# A nanobody interface on a Frankia GNAT-family acetyltransferase

## The covered surface

The binder covered a largely helical face of the target, an acetyltransferase (GNAT) family protein from Frankia, whose sequence may be a single domain of a longer protein. Strand and loop residues bordered this face. The binder was a nanobody, a single antibody domain that makes most of its contacts through three loops, CDR1 to CDR3.

Target sequence: MKIEELEADRTWLAFDPMRQLRPHLTSTGFIRLVNEVQRPEGYRLVASWDGELGRVVAALGFRQLTSLAEGRHIAIDDLTTLLAARGRGHATRLLAWAEREARRLNCENMHLTVGTHRHEAHRLALRAGYAISSFQLSRRL

Starting nanobody sequence: QVQLVESGGGLVQAGGSLRLSCAASGFTVDDFNGYWYRQAPGKEREWVAAIAGQNGYTEYADSVKGRFTISRDNAKNTVYLQMNSLKPEDTAVYYCYVYLGEDYWGQGTQVTVSA

The predicted pose of the binder on its target:
């Protein structure tokens, strides 16, 4: 198992796990959005390789932010593991990598945004020591 | 329906070459990552090569770098594996694979490399 932060020319490696999380993505749409829009806005992408499957099976996407409420923090926007690779510690190791990076960046907080329907991810985050701290309220325009 | 059909396997002497083809239907090969795997007798299936859906970027297992080349022909909706400088340890059933929300595997094609 190997964790790699993906540079722009390697974004494509994360497509399969990201499509599981975001089913409407195409390879072109994913790569363009990440490389041309999100990375300039501070998005960083980390991948987990599975030694048995020989490919990237999990990904974590995050941004480093500073806000009045939270100070310096990272916001984890995306965390996903392919179904075939679940239960092998990929998500746990990605979260640990992100915590080490947050400490290196002198962040005060970490945030993980998880859709309300993703119950296994909720349980993983709570076991990892995350607490529910706010509600995100949405309005479609 | 999604279908992957491999071809091009066979018997070849060490140092020889083969080109495998994976004809795809039910999806467009330039929209998704394509993969080749292989399984030798008595061993677990192992990854060989990958090609990105968009830009055609490639990645290879260390054991095949410099000898194998993955490519695709979008007009034929087909992924290829060019295998050069073949060794007896390359003997395996070769599978193409794609992830489309579920795993899809081809039937496999046998490659046998004699000493």

Residues were numbered sequentially along each chain. On the target, W12, F15, D16 and R19 formed the centre of the site, S27, T28 and I31 lay on one flank, and R55 and L82 lay on another. The nanobody's CDR1 and CDR3 met F15, D16, R19 and R55, while its CDR2 met W12 and T28. Framework residue Y37 hydrogen-bonded to R55 and to the backbone of L53, and CDR2 residue E59 formed a salt bridge with R10.

Every structure here was modelled, and each change in binding was read from the model's own confidence in the interface; nothing was measured. Each variant was compared with the incumbent, the best design up to that point.

## CDR1 and CDR3 over F15, D16 and R19

The first variant carried L100→Q in CDR3. The backbone of L100 hydrogen-bonded to the target's R19. The substitution was predicted to be deleterious, and the starting design remained the incumbent. The variant's pose was too uncertain for its contacts to be read. Because the listed bond came from the backbone, which both residues share, the contacts alone did not explain the loss.

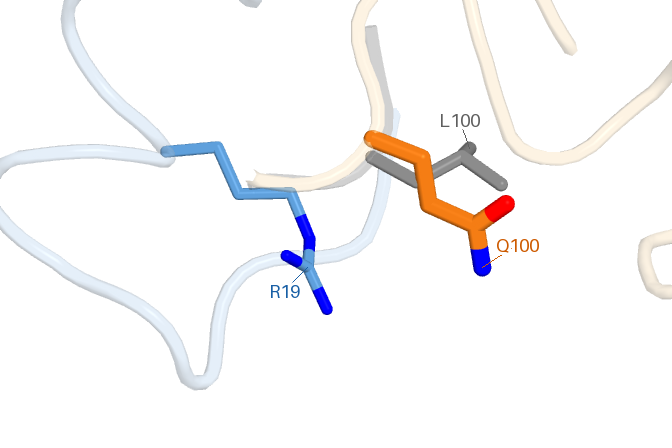
Close-up of L100→Q beside the target's R19, with the old side chain in gray, the new one in orange and the target in blue. In every panel, a dashed line is a polar contact in that particular model; the text goes by what most predictions agree on, which may be fewer bonds.

The second variant combined F32→L and Y35→I in CDR1 with Y97→D in CDR3. F32 packed against F15 and R19, Y35 hydrogen-bonded to D16 and packed against D16 and R55, and Y97 hydrogen-bonded to R55 and packed against it. Together the three substitutions were predicted to destabilize the complex strongly, so the incumbent stood. No reliable new contacts could be read. Three aromatic side chains were lost at once, which probably cost much of the packing, but the individual shares could not be separated.

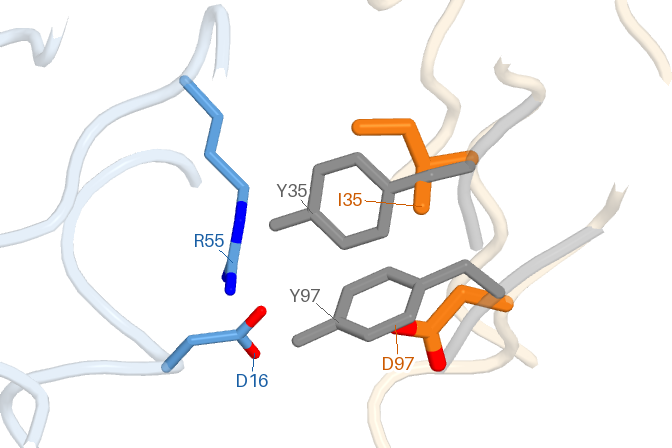
Close-up of Y35→I and Y97→D, laid onto the incumbent's pose, near the target's D16 and R55.

D31→H followed, also in CDR1. D31 and the target's S27 were joined by a hydrogen bond between their backbones. Predicted affinity decreased, and the incumbent was kept. The modelled placement of H31 was not trustworthy. Histidine is bulkier than aspartate and lacks its full negative charge, and either difference may have disturbed this close approach.

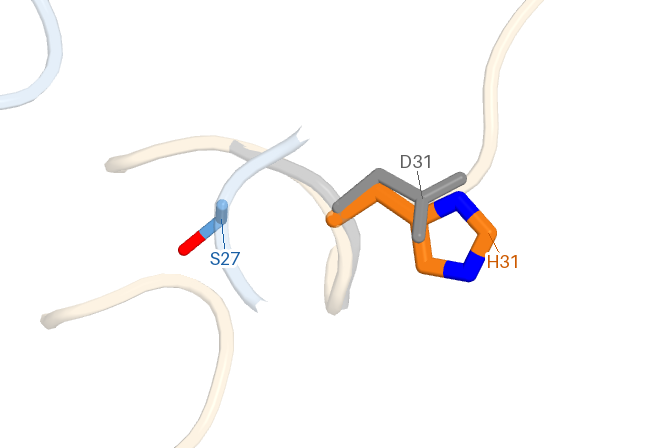
Close-up of D31→H next to the target's S27.

## CDR2 against W12

The next variant joined D31→L in CDR1 to A52→L and Y57→K in CDR2. D31 held its backbone bond to S27, A52 packed against W12, and Y57 packed against D9 and W12. The combination was expected to hurt binding severely, leaving the incumbent in place. The model gave no dependable view of the new contacts. Leucine is much larger than alanine, so crowding near W12 was one plausible cause, though any of the three substitutions could have contributed.

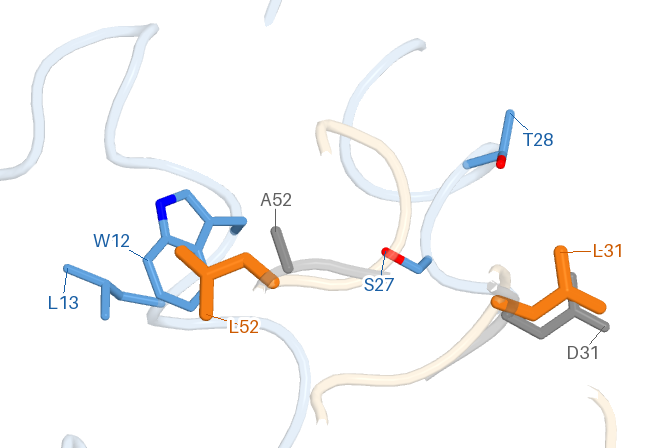
Close-up of D31→L and A52→L, laid onto the incumbent's pose, near the target's W12, L13, S27 and T28.

Another variant paired F32→E with Y57→F. F32 lay against F15 and R19, and Y57 against D9 and W12. The pair was predicted to be deleterious, and the incumbent did not change. Its contacts could not be assigned with confidence. Glutamate could in principle attract R19, but it offers no aromatic surface to F15, which may be why the exchange did not pay. The contribution of Y57→F remained unknown.

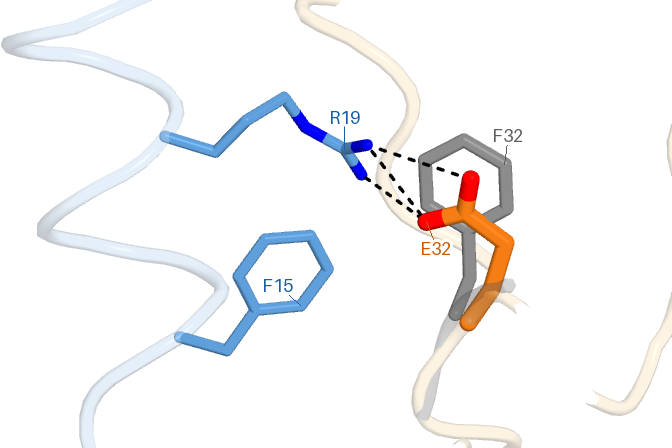
Close-up of F32→E beside the target's F15 and R19.

A52→G was then made alone. A52 packed against W12 through its single methyl group. The substitution was predicted to stabilize the complex by a large margin, and the G52 design became the incumbent. G52 only grazed W12, while the backbone of neighbouring G53 gained a hydrogen bond to S27. Removing the methyl group probably gave the loop more room beside the tryptophan.

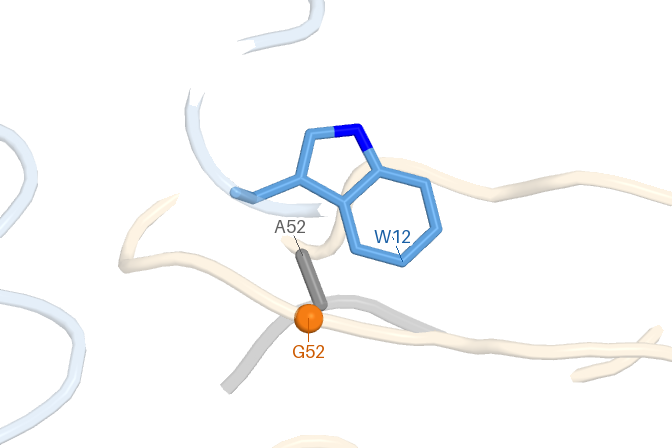
Close-up of A52→G at the target's W12.

## CDR2 and CDR3 along the two flanks

In this variant G53→P and Q54→L in CDR2 were combined with Y99→L in CDR3. G53 supplied the backbone bond to S27, Q54 packed against T28, and Y99 packed against D16 and L82 and hydrogen-bonded to Q20. The set was predicted to be neutral, and the incumbent was retained. P53 packed against S27, L54 held no steady contact, and L99 still packed against D16 and L82. The backbone bond from L100 to R19 disappeared. Losses and retained packing may have roughly balanced, but the combination hid the separate effects.

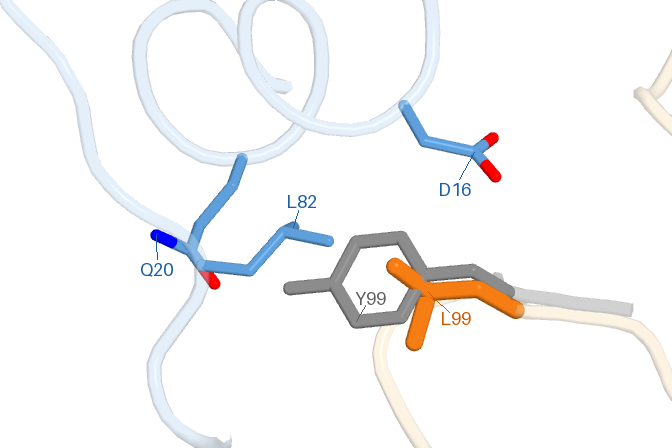
Close-up of Y99→L near the target's D16, Q20 and L82.

I51→L changed a CDR2 residue that made only slight contact with W12. Predicted affinity decreased sharply, and the G52 design stayed the incumbent. L51 touched W12 just as lightly, and Q54 even gained a hydrogen bond to T28. The contacts therefore did not explain the result. Leucine has the same size as isoleucine but a different shape, so a disturbance within the loop was possible.

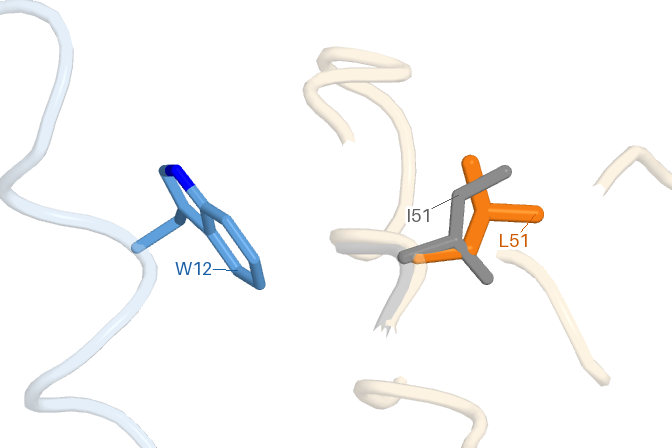
Close-up of I51→L near the target's W12.

Y35→L tested the CDR1 tyrosine by itself. Y35 hydrogen-bonded to D16 and packed against D16 and R55. This single substitution was predicted to be strongly deleterious, and the incumbent was unchanged. The new pose was not reliable enough to interpret. Leucine has no hydroxyl group and so cannot replace the hydrogen bond to D16, a likely reason for the loss.

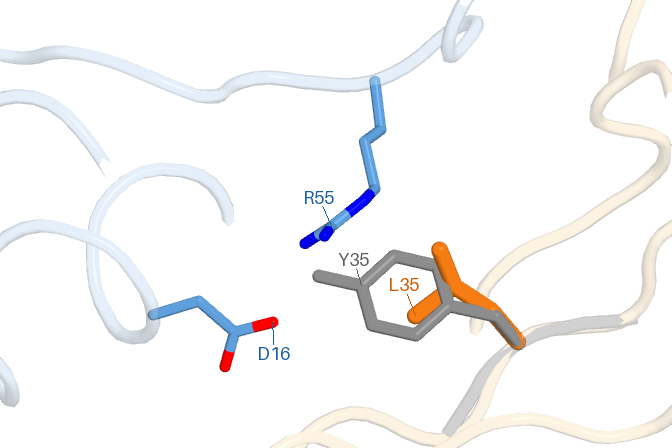
Close-up of Y35→L, laid onto the incumbent's pose, near the target's D16 and R55.

G52→E in CDR2 was paired with G101→M in CDR3. Both glycines made only marginal contact, G52 with W12 and G101 with R19. The pair was expected to hurt binding badly, and neither substitution was carried forward. Their new contacts could not be established. Each put a long side chain where there had been none, so crowding was a reasonable inference, but the damage could not be assigned to one position.

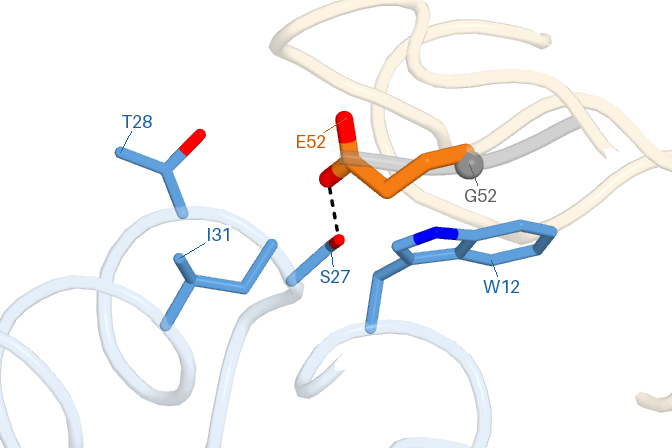
Close-up of G52→E near the target's W12, S27, T28 and I31.

## Position 54 and its neighbours

This variant brought together Q54→D in CDR2 and Y99→N in CDR3. Q54 packed against T28, while Y99 packed against D16 and L82 and hydrogen-bonded to Q20. The pair was predicted to be beneficial, a clear gain, and the design with D54 and N99 became the incumbent. D54 still packed against T28, but N99 only brushed D16 and L82, and the bond to Q20 was gone. The contacts did not account for the gain, which could not be credited to either substitution alone.

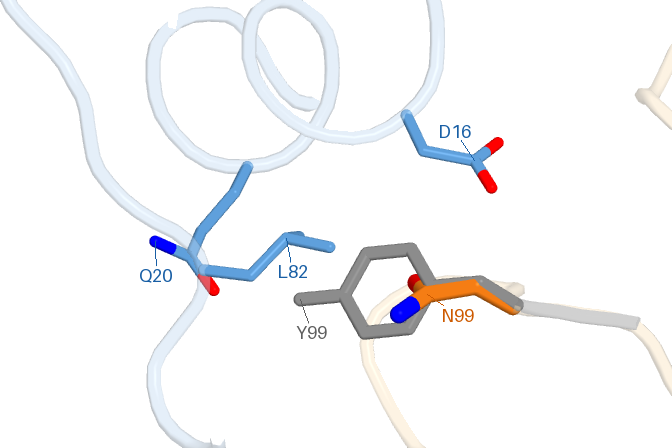
Close-up of Y99→N near the target's D16, Q20 and L82.

Three substitutions came next: G34→S in CDR1, with D54→H and Y57→A in CDR2. G34 had no steady contact with the target, D54 packed against T28, and Y57 packed against D9 and W12. Together they were expected to help, again by a clear margin, and all three entered the incumbent. H54 packed against S27, T28 and I31 and hydrogen-bonded to T28. A57 kept its packing on W12 but not on D9, S34 remained without steady contact, and D31 lost its packing on T26. The broader contact of the histidine ring was a likely contributor, although no variant isolated it.

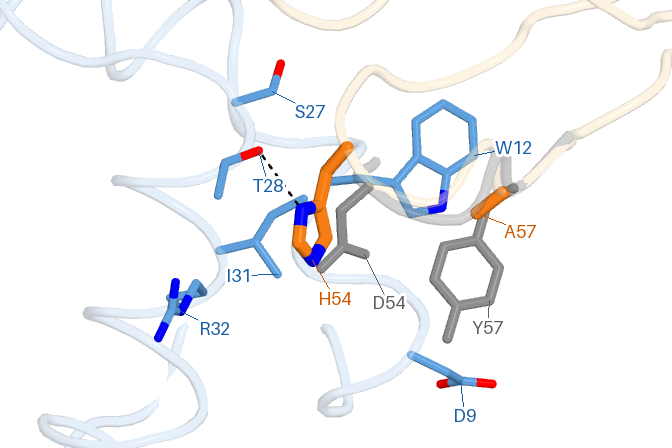
Close-up of D54→H and Y57→A near the target's D9, W12, S27, T28, I31 and R32.

## Beside R19 and R55

F32→R was tested alone in CDR1. F32 packed against F15 and R19. The substitution was predicted to destabilize the complex, and the H54 design remained the incumbent. R32 packed against R19, placing two positive charges close together, and its contact with F15 was gone. H54 gained a backbone hydrogen bond to S27, but D31 and L100 lost their backbone bonds to S27 and R19, and N33 no longer packed against F15. Repulsion between the arginines probably contributed.

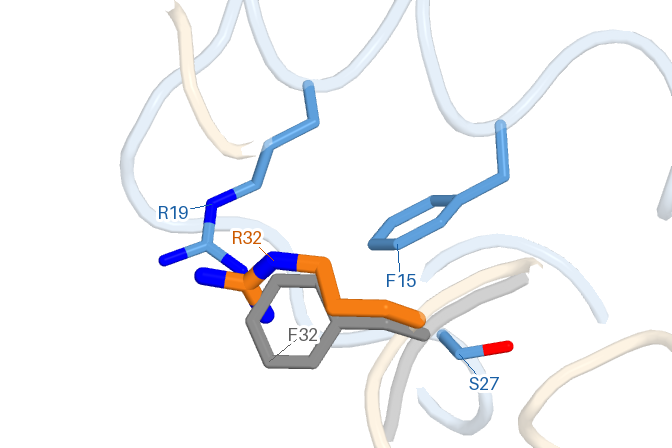
Close-up of F32→R near the target's F15, R19 and S27.

A further variant held F32→I, A57→V and L100→K. F32 packed against F15 and R19, A57 against W12, and the backbone of L100 bonded to R19. Predicted affinity fell heavily, so none of the three was kept. I32 still packed against F15 but not R19, V57 stayed against W12, and K100 packed against R19 with its like charge nearby. The bond from L100 was lost, as was the packing of N33 on F15. The second positive charge beside R19 was a plausible liability, but its share of the loss was not isolated.

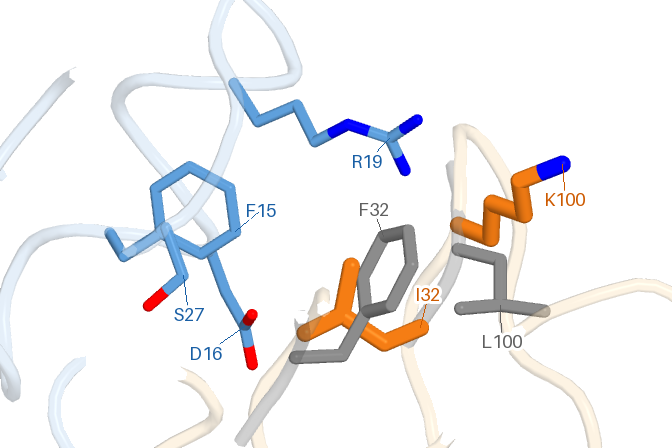
Close-up of F32→I and L100→K near the target's F15, D16, R19 and S27.

D103→E lengthened an acidic side chain in CDR3. D103 made only light contact with R55 and A84. The substitution was predicted to be neutral, and the incumbent kept D103. E103 formed a salt bridge with R55, yet this brought no predicted gain. The cost of ordering a longer, flexible side chain may have offset the new attraction.

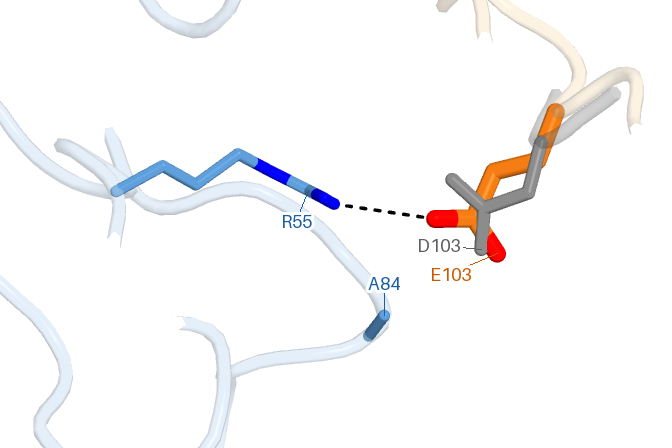
Close-up of D103→E near the target's R55 and A84.

## The best design

The best design overall was the one carrying S34, G52, H54, A57 and N99. It was predicted to bind far better than the starting nanobody, with a confidently modelled interface.

Best nanobody sequence: QVQLVESGGGLVQAGGSLRLSCAASGFTVDDFNSYWYRQAPGKEREWVAAIGGHNGATEYADSVKGRFTISRDNAKNTVYLQMNSLKPEDTAVYYCYVNLGEDYWGQGTQVTVSA

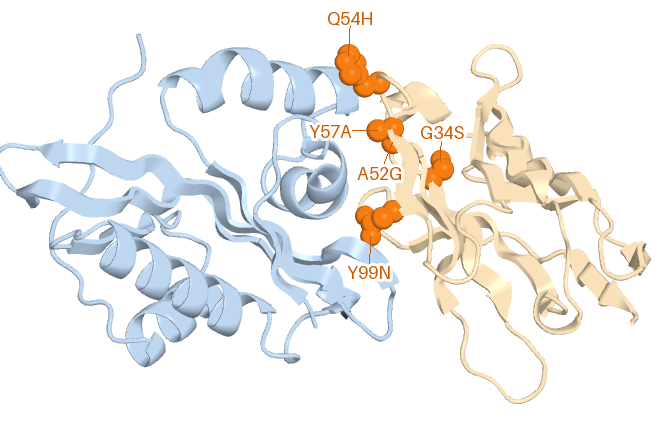
The whole final complex, with the target in pale blue, the binder in pale orange and the side chains that differ from the start as orange spheres.

## What this target wants from a binder

The predictions favored an aromatic residue at binder position 32, where phenylalanine covered the target's F15 and R19. Arginine alone was unfavorable there, and leucine, isoleucine and glutamate appeared only in combinations that lost. At position 35, tyrosine suited D16 and R55; leucine alone was strongly unfavorable, and isoleucine occurred in a losing set. D31 was better kept than changed to histidine, and L100 better kept than changed to glutamine.

Near W12, position 52 called for minimal bulk. Glycine alone gave a large predicted gain, while leucine and glutamate both appeared in strongly unfavorable combinations. I51 was also worth preserving, despite its slight contact.

Position 54 appeared to suit a polar side chain facing S27, T28 and I31, with histidine making the broadest contact. Alanine at 57 and asparagine at 99 were compatible with gains, but their own effects remained unresolved. The main things to avoid were extra bulk beside W12, loss of the aromatic residues over F15 and D16, and added positive charge beside R19. More contacts did not guarantee a better prediction: the new salt bridge to R55 left the outcome unchanged.